# Fitting a helical minibinder to shikimate kinase

A surface that mixes charged and greasy groups poses a chemical dilemma. Its nonpolar patches are available for burial, but covering them can strip water from neighbouring charges, which then need new partners. This site on shikimate kinase from Eubacteriales is such a surface, and the binder is a 63-residue protein with two helices.

Target sequence: MKNVVMVGMPGSGKSTIGVILAKSLGFDFVDTDLVICKREGKKLQEIIDTEGLEKFLEIEQQVGEEISPVNSVVATGGSMILSDEAMKNLKKDGIVVYVEVPLKILKKRITNMKTRGIAFKKGETLEDIFRVRTPLYEKYADITITADENTVPEDCVNQIVEHIEKM

Starting binder: QRYKLTLEFIKDVAEDFAEYIKEQFREAEKNGGSAEEYEAILDYAEDIIEDIKDLYELYKKEQ

Predicted starting complex, target first:
């Protein structure tokens, strides 16, 4: 069975949807953000703050290139999509699912969250990241689902499963 | 086929996630785990657990 690779902007809920989906499919669950934290022995934001964004992206790319999940839902960080080599490895045996969330909702969610390390360049806004990354999510996605503030996790999981069953 | 969430299913999700987190701690210990690594695992777990808790409370009210 192919893996399911969750992609999307920070604040899209892809990790939580991924955890629920993994249970629904009887799959294992892997989050690449936690793989990065374990390899580096520190939080994502600390890597960014002390070693810089470029170094963080290199580490994230390495994790994406090296991971070999089996029968797994793989949740990825919002910047994984920036690495073509990581995405090629993940797509090889995986179905890529883009959880699309309107920018207005993402802004509201991120304002209410604890900081978890969002890969911003100095002076870069969430709007900038959204504009740059959306075409990449769309490029790599095999499945796109749209979630807004009225969408419950059940709806997301049903859409993903229905698409997978048609493949 | 339509999938429907139940309180029992949400509890099962929480149990699976807890086991995933336990595995992360066990792996960290084998590698000589640092306080920063344990904190990273805890911070990660807190975000997801809050989402699962909110989902459970939502479906509990609809019972």
């Amino acid at each position: 069975m192919k893996n399911v690779v969750m992609v999307g902007m920070p604040g899209s809920g892809k990790s939580t949807i991924g955890v629920i989906l993994a249970k629904s499919l009887g799959f294992d669950f892997v989050d690449t953000d936690l793989v990065i934290c374990k390899r580096e022995g520190k939080k994502l934001q600390e890597i960014i703050d002390t070693e810089g964004l470029e170094k963080f992206l290199e580490i994230e790319q390495q994790v994406g290139e090296e991971i070999s999940p089996v029968n797994s839902v793989v949740a990825t960080g919002g910047s994984m999509i920036l690495s073509d080599e990581a995405m090629k490895n993940l797509k090889k045996d995986g179905i890529v699912v883009y959880v699309e969330v309107p920018l207005k909702i993402l802004k509201k969610r991120i304002t209410n969250m604890k900081t978890r390390g969002i890969a911003f360049k100095k002076g870069e806004t969430l709007e900038d990241i959204f504009r740059v990354r959306t075409p990449l999510y769309e490029k790599y996605a095999d499945i796109t689902i749209t979630a807004d503030e009225n969408t419950v996790p059940e709806d997301c999981v049903n859409q993903i499963v229905e698409h997978i069953e048609k493949m | 086929q339509r999938y429907k969430l139940t309180l029992e299913f949400i509890k099962d999700v929480a149990e699976d996630f807890a086991e995933y987190i336990k595995e992360q701690f066990r792996e960290a210990e084998k590698n000589g785990g640092s306080a920063e690594e344990y904190e990273a695992i805890l911070d990660y777990a807190e975000d997801i657990i809050e989402d699962i808790k909110d989902l459970y409370e939502l479906y509990k009210k609809e019972q």

All structures and binding outcomes here come from computer modelling, and none is measured. Each mutant is made from the running best, initially the starting binder, and compared with it.

## F9K and I41W

With F9K and I41W, predicted binding is much weaker. The binder's Phe9 lies against target Lys23 and Ser24, whereas lysine finds no lasting partner. Trp41 reaches target Leu34 and Lys38, improving on isoleucine's marginal contact. Trading an aromatic ring for a positive charge near Lys23 may be the cost, though neither replacement is tested alone.

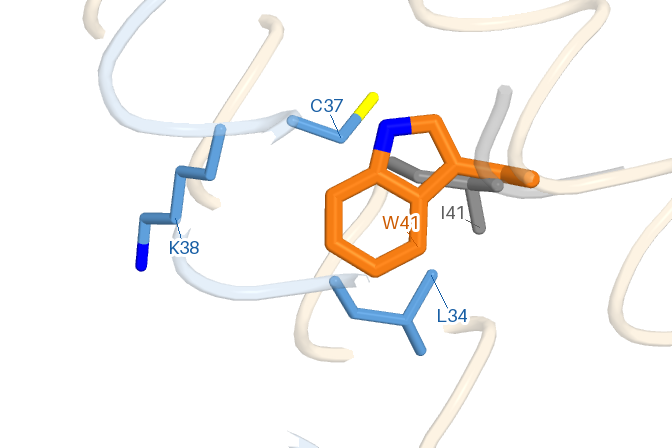
I41W near target Leu34, Cys37 and Lys38, with the old side chain gray, the new one orange and target residues blue. In every panel, a dashed line is a polar contact in that particular model; the text goes by what most predictions agree on, which may be fewer bonds.

## Q1R

Q1R leaves the modelled interface about as good as before. The binder's terminal Gln1 only grazes target Asn158 and Glu165, and arginine makes no stable contact. Binder Glu27 also loses its salt bridge to target Lys38, without evident cost.

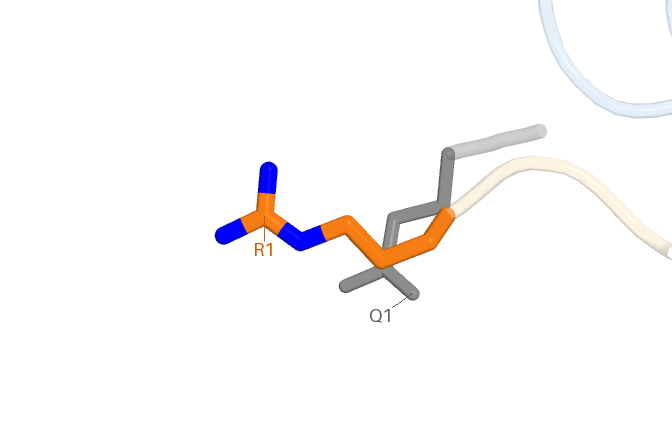
Q1R, with no target residue close enough to draw.

## L58Y

Predicted binding holds steady with L58Y. Leu58, in the binder's second helix, has no regular partner, and tyrosine merely brushes target Val152, probably burying too little to matter.

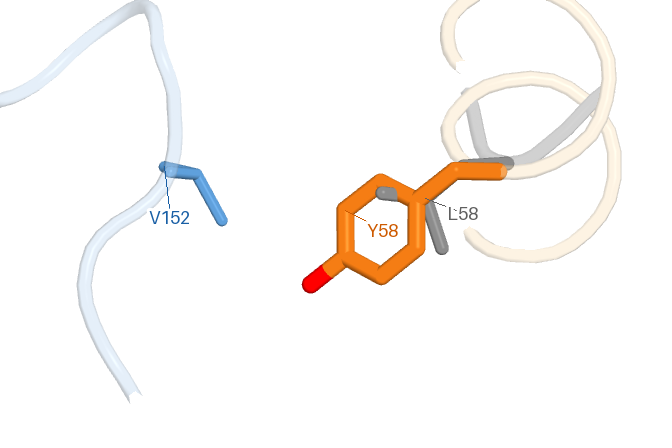
L58Y beside target Val152.

## E37Y and D51V

The modelled interface deteriorates sharply with E37Y and D51V, and the binder cannot be placed reliably. In the running best, its Glu37 rests on target Lys38 and its Asp51 hydrogen-bonds to target Thr16. Valine's side chain cannot make that bond, but the bulky tyrosine could also be responsible.

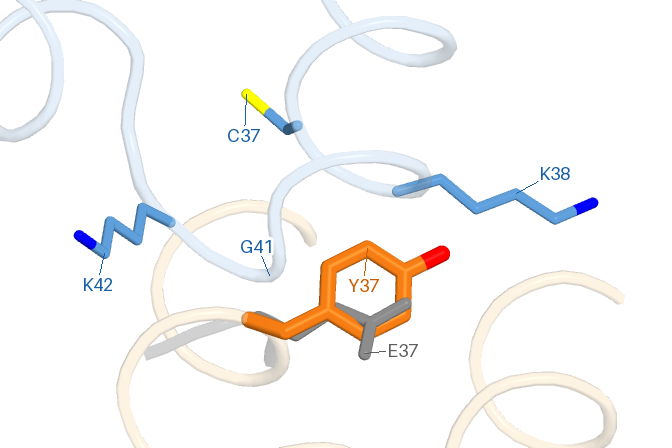
E37Y with target Cys37, Lys38, Gly41 and Lys42.

## L5K and E39D

L5K with E39D gives weaker predicted binding. Leu5, in the binder's opening loop, leans on target Glu154, yet lysine fails to engage it despite the opposite charge. Asp39 gives up glutamate's faint contact with target Lys43. The binder shifts, its Phe9 leaving target Lys23 and Ser24 and its Tyr20 leaving Val30, so the leucine may help seat this end.

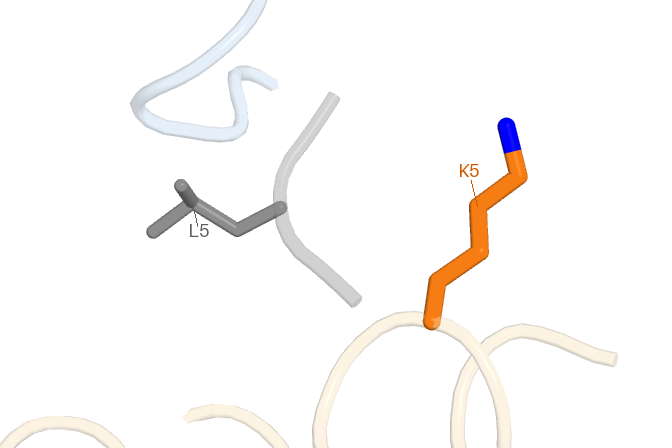
L5K, with the old binder laid onto the new pose and no target residue near enough to draw.

## E37Q

E37Q makes little difference to predicted binding. Binder Glu37 sits against target Lys38, while glutamine hydrogen-bonds to that residue's backbone. The negative charge appears dispensable.

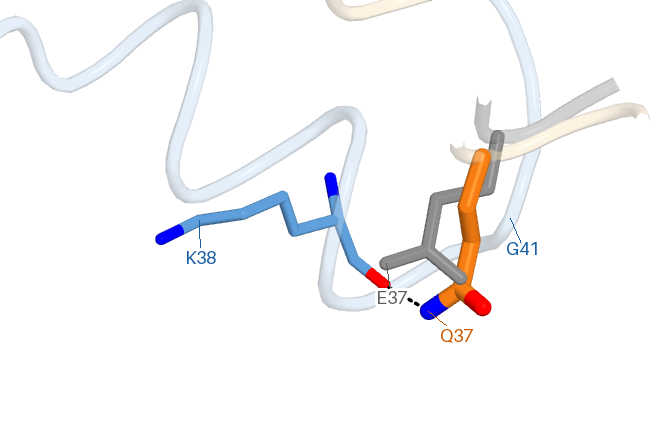
E37Q beside target Lys38 and Gly41.

## F17I and D47E

Combining F17I and D47E makes predicted binding far weaker, leaving no trustworthy pose. Beforehand, binder Phe17 covers target Val19, and Asp47 forms a salt bridge with target Arg116. Glutamate keeps the charge while isoleucine discards the ring, which makes F17I the likelier, though unproven, cause.

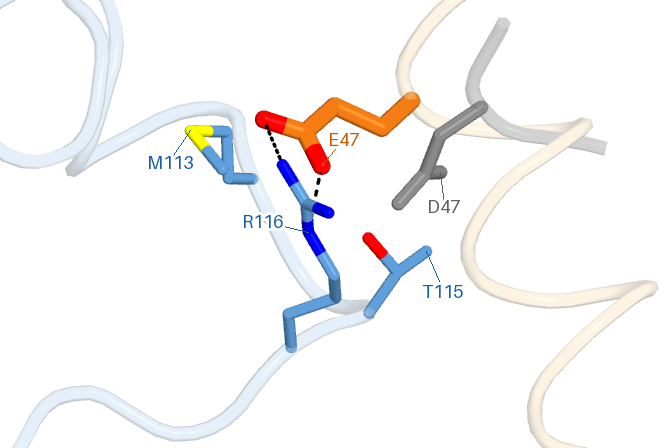
D47E near target Met113, Thr115 and Arg116.

## I48L

The modelled interface deteriorates with I48L. Binder Ile48 touches target Ser15, and leucine touches both Ser15 and Thr16. Other contacts appear, while binder Phe9 loses target Ser24. These changes do not readily explain the result, although the different branching may subtly alter the fit.

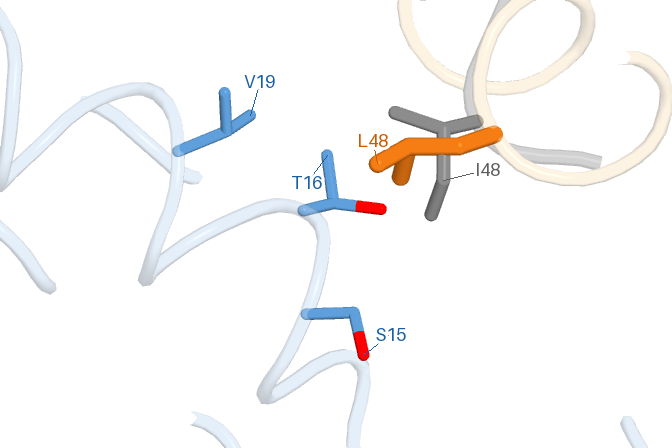
I48L with target Ser15, Thr16 and Val19.

## Y44K

With Y44K, predicted binding is essentially unchanged. Binder Tyr44 hydrogen-bonds to target Asp31 and lies against Leu34. Lysine keeps both neighbours and forms salt bridges with target Asp31 and Asp33, so its charge may make up for the missing ring.

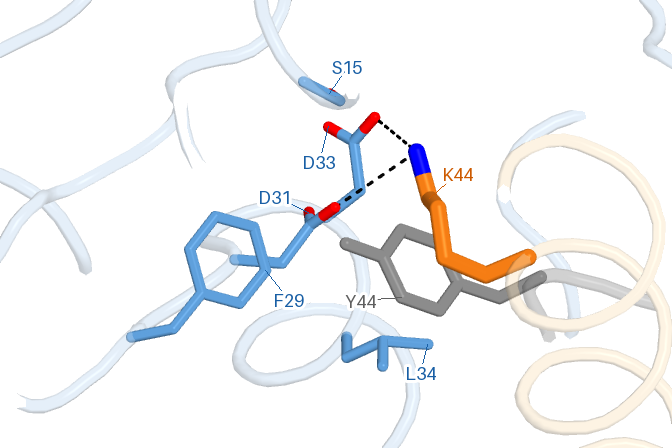
Y44K among target Ser15, Phe29, Asp31, Asp33 and Leu34.

## Y3N and Y20M

Y3N and Y20M together have no clear effect on the modelled interface. The binder loses its backbone hydrogen bond from position 3 to target Asn158. Its Tyr20 spans target Phe29, Val30 and Leu34 and bonds to the Asp31 backbone, while methionine keeps only Phe29 and Leu34. That nonpolar cover may suffice.

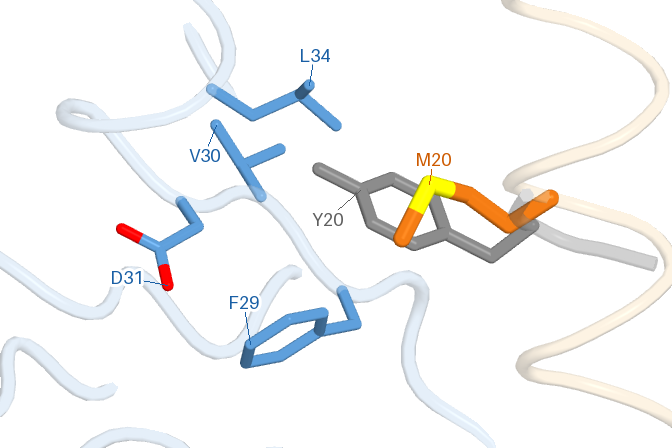
Y20M against target Phe29, Val30, Asp31 and Leu34.

## R2E and Y20I

Predicted binding falls steeply with R2E and Y20I, and no dependable pose emerges. Binder Arg2 skims target Asp155, which glutamate could repel. Isoleucine, short and branched, may miss the Phe29 and Leu34 patch that tyrosine and methionine both reach. Either could contribute.

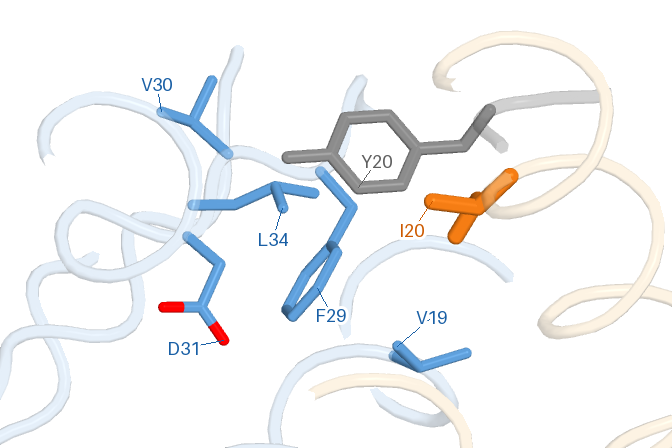
Y20I with target Val19, Phe29, Val30, Asp31 and Leu34.

## S34V and Y44H

S34V plus Y44H weakens predicted binding. At binder loop position 34, valine and serine both just graze target Gly41. His44 retains tyrosine's contacts with target Asp31 and Leu34, adding Asp33 and a hydrogen bond to Arg116. The contacts offer no clear reason for the decline.

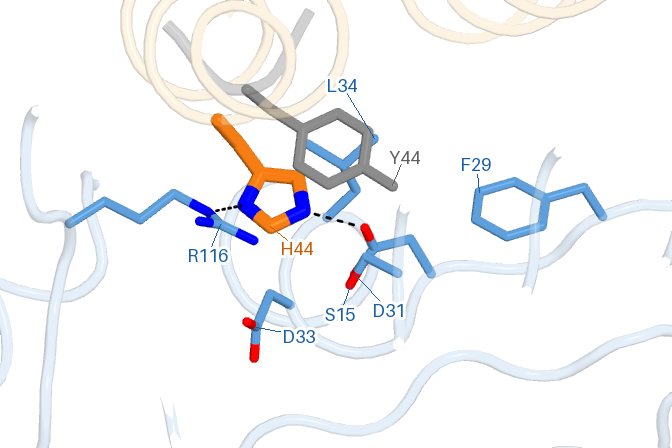
Y44H near target Asp31, Asp33, Leu34 and Arg116.

## L5F

With L5F, the modelled interface improves greatly, and this mutant becomes the running best. Where binder Leu5 reaches only target Glu154, phenylalanine also meets Ile20, Pro153 and Val157, and its backbone hydrogen-bonds to Glu154. Binder Phe9 gains target Ile20 too. The broad ring seems to fill a hydrophobic patch that neither leucine nor lysine covers.

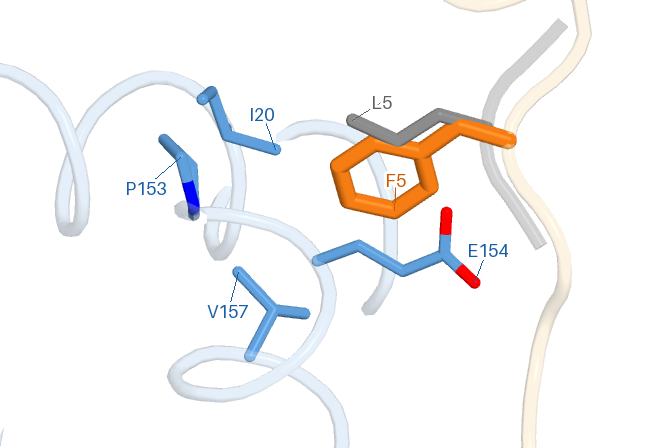
L5F among target Ile20, Pro153, Glu154 and Val157.

## D12E

On the new Phe5 background, D12E barely alters predicted binding. Binder Asp12 already touches target Lys23, and the longer glutamate adds a salt bridge. That may be worth little because binder Asp16 already pairs with this lysine.

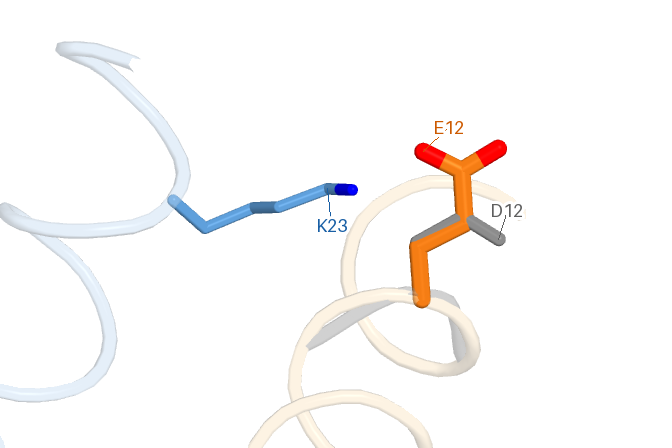
D12E beside target Lys23.

## D43E

The modelled interface is similarly good with D43E. Both acids in the binder form a salt bridge to target Lys43. Glutamate lies against that lysine but drops aspartate's contact with target Thr115, apparently an even trade.

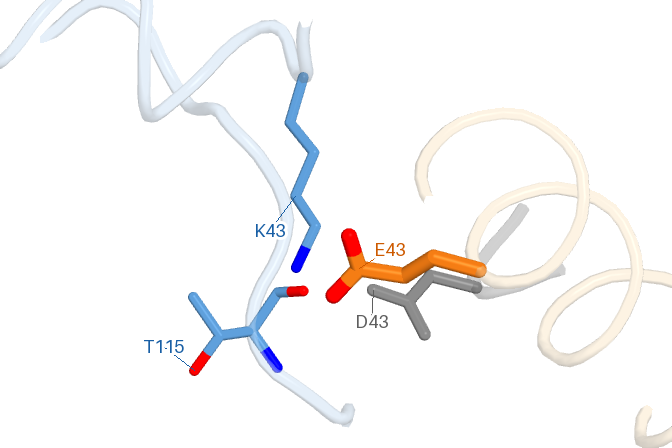
D43E with target Lys43 and Thr115.

## E36R

E36R leaves predicted binding about level. Binder Glu36 rests on target Lys42, close to the like charge of Glu46. Arginine pairs with Glu46 but brings positive charge beside Lys42, plausibly exchanging one repulsion for another.

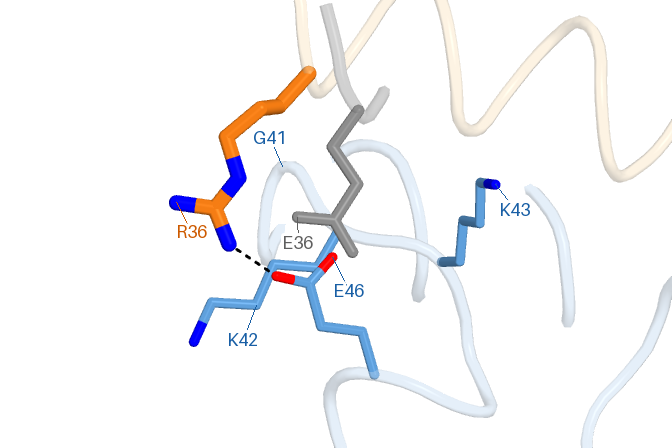
E36R near target Gly41, Lys42, Lys43 and Glu46.

## F5M and D16E

Predicted binding is weaker with F5M and D16E. Binder Glu16 preserves aspartate's salt bridge to target Lys23. Met5 stays on target Glu154 but loses Ile20, Pro153 and Val157. The missing ring is the likelier cause, consistent with the leucine and lysine results.

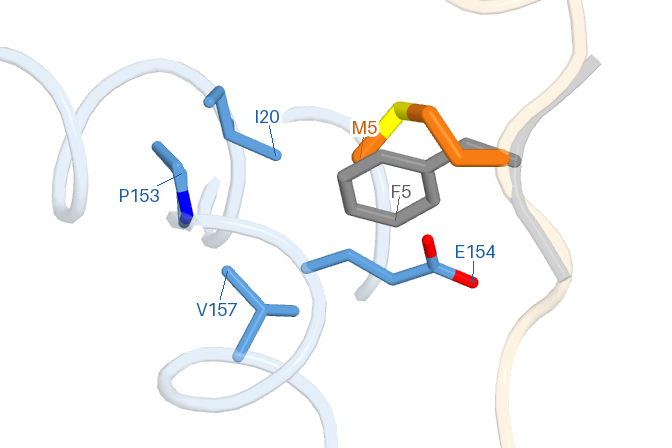
F5M with target Ile20, Pro153, Glu154 and Val157.

## E36Q and E37V

The modelled interface improves with E36Q and E37V, and both join Phe5 in the running best. Binder Gln36 keeps target Lys42, sheds the like charge beside Glu46 and hydrogen-bonds to the Lys43 backbone. Binder Glu37 touches only target Gly41 on this background, while valine also meets Lys38. A neutral amide may suit the mixed charges, and valine the lysine's hydrocarbon stem, but their shares cannot be separated.

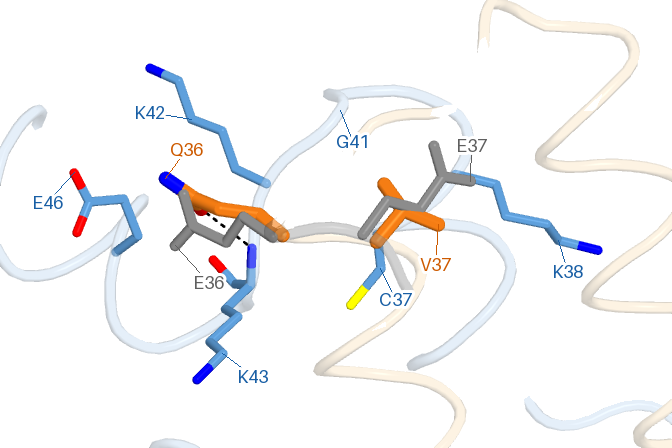
E36Q and E37V with target Lys38, Gly41, Lys42, Lys43 and Glu46.

## Y44F and D47E

Y44F with D47E produces no appreciable change in predicted binding, so neither is kept. Binder Phe44 lacks tyrosine's hydrogen bond to target Asp31 but adds contact with Ser15, Phe29 and Arg116, perhaps compensating. Binder Glu47 maintains the salt bridge to Arg116, which further implicates F17I in the earlier loss of the pose.

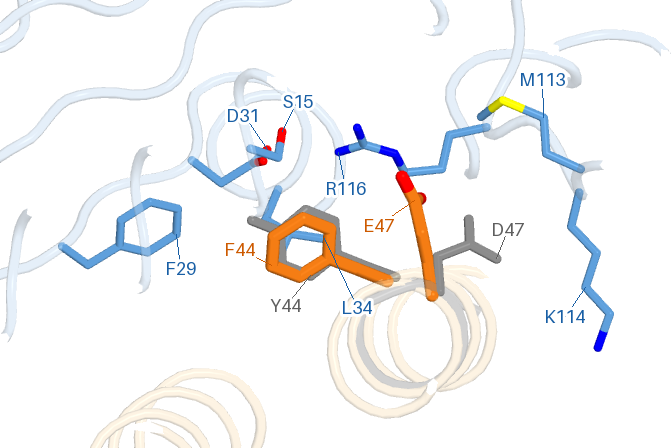
Y44F and D47E near target Ser15, Phe29, Asp31, Leu34 and Arg116.

## The resulting binder

The best design overall carries L5F, E36Q and E37V. Its predicted binding is much stronger than the starting binder's, and its interface is modelled with confidence.

Final binder: QRYKFTLEFIKDVAEDFAEYIKEQFREAEKNGGSAQVYEAILDYAEDIIEDIKDLYELYKKEQ

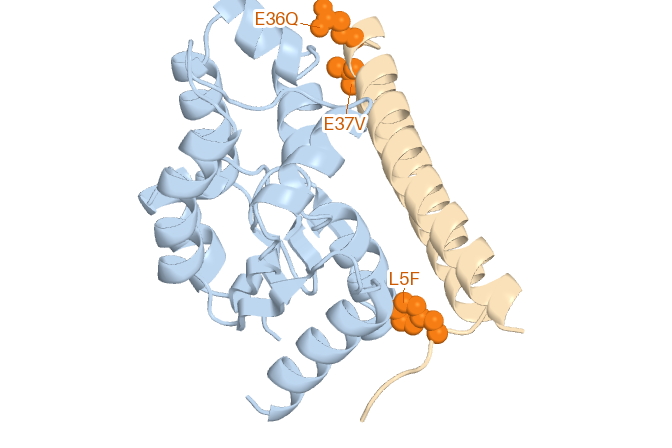
The final complex, with the target pale blue, the binder pale orange and side chains that differ from the start as orange spheres.

## What this target wants

The predictions most clearly favor phenylalanine at binder position 5, covering target Ile20, Pro153 and Val157. Along the first helix, they support keeping Phe9 near target Lys23, Phe17 on target Val19, and tyrosine or methionine at 20 against target Phe29 and Leu34, although that evidence comes from paired replacements.

On the second helix, they favor Gln36 with Val37 beside the target's lysine-rich loop, and isoleucine over leucine at 48. Position 44 accepts tyrosine, lysine or phenylalanine by target Asp31 and Leu34. The modelled interface also retains binder acids at 16, 43 and 47, facing target Lys23, Lys43 and Arg116, and Asp51 bonded to target Thr16.

The predictions argue for caution with lysine at 5 or 9, methionine at 5, isoleucine at 17 or 20, and the pairs Tyr37 with Val51, Val34 with His44, and Glu2 with Ile20. Extra salt bridges bring no clear computed gain, while covering a nonpolar patch with a well-fitting ring brings the largest.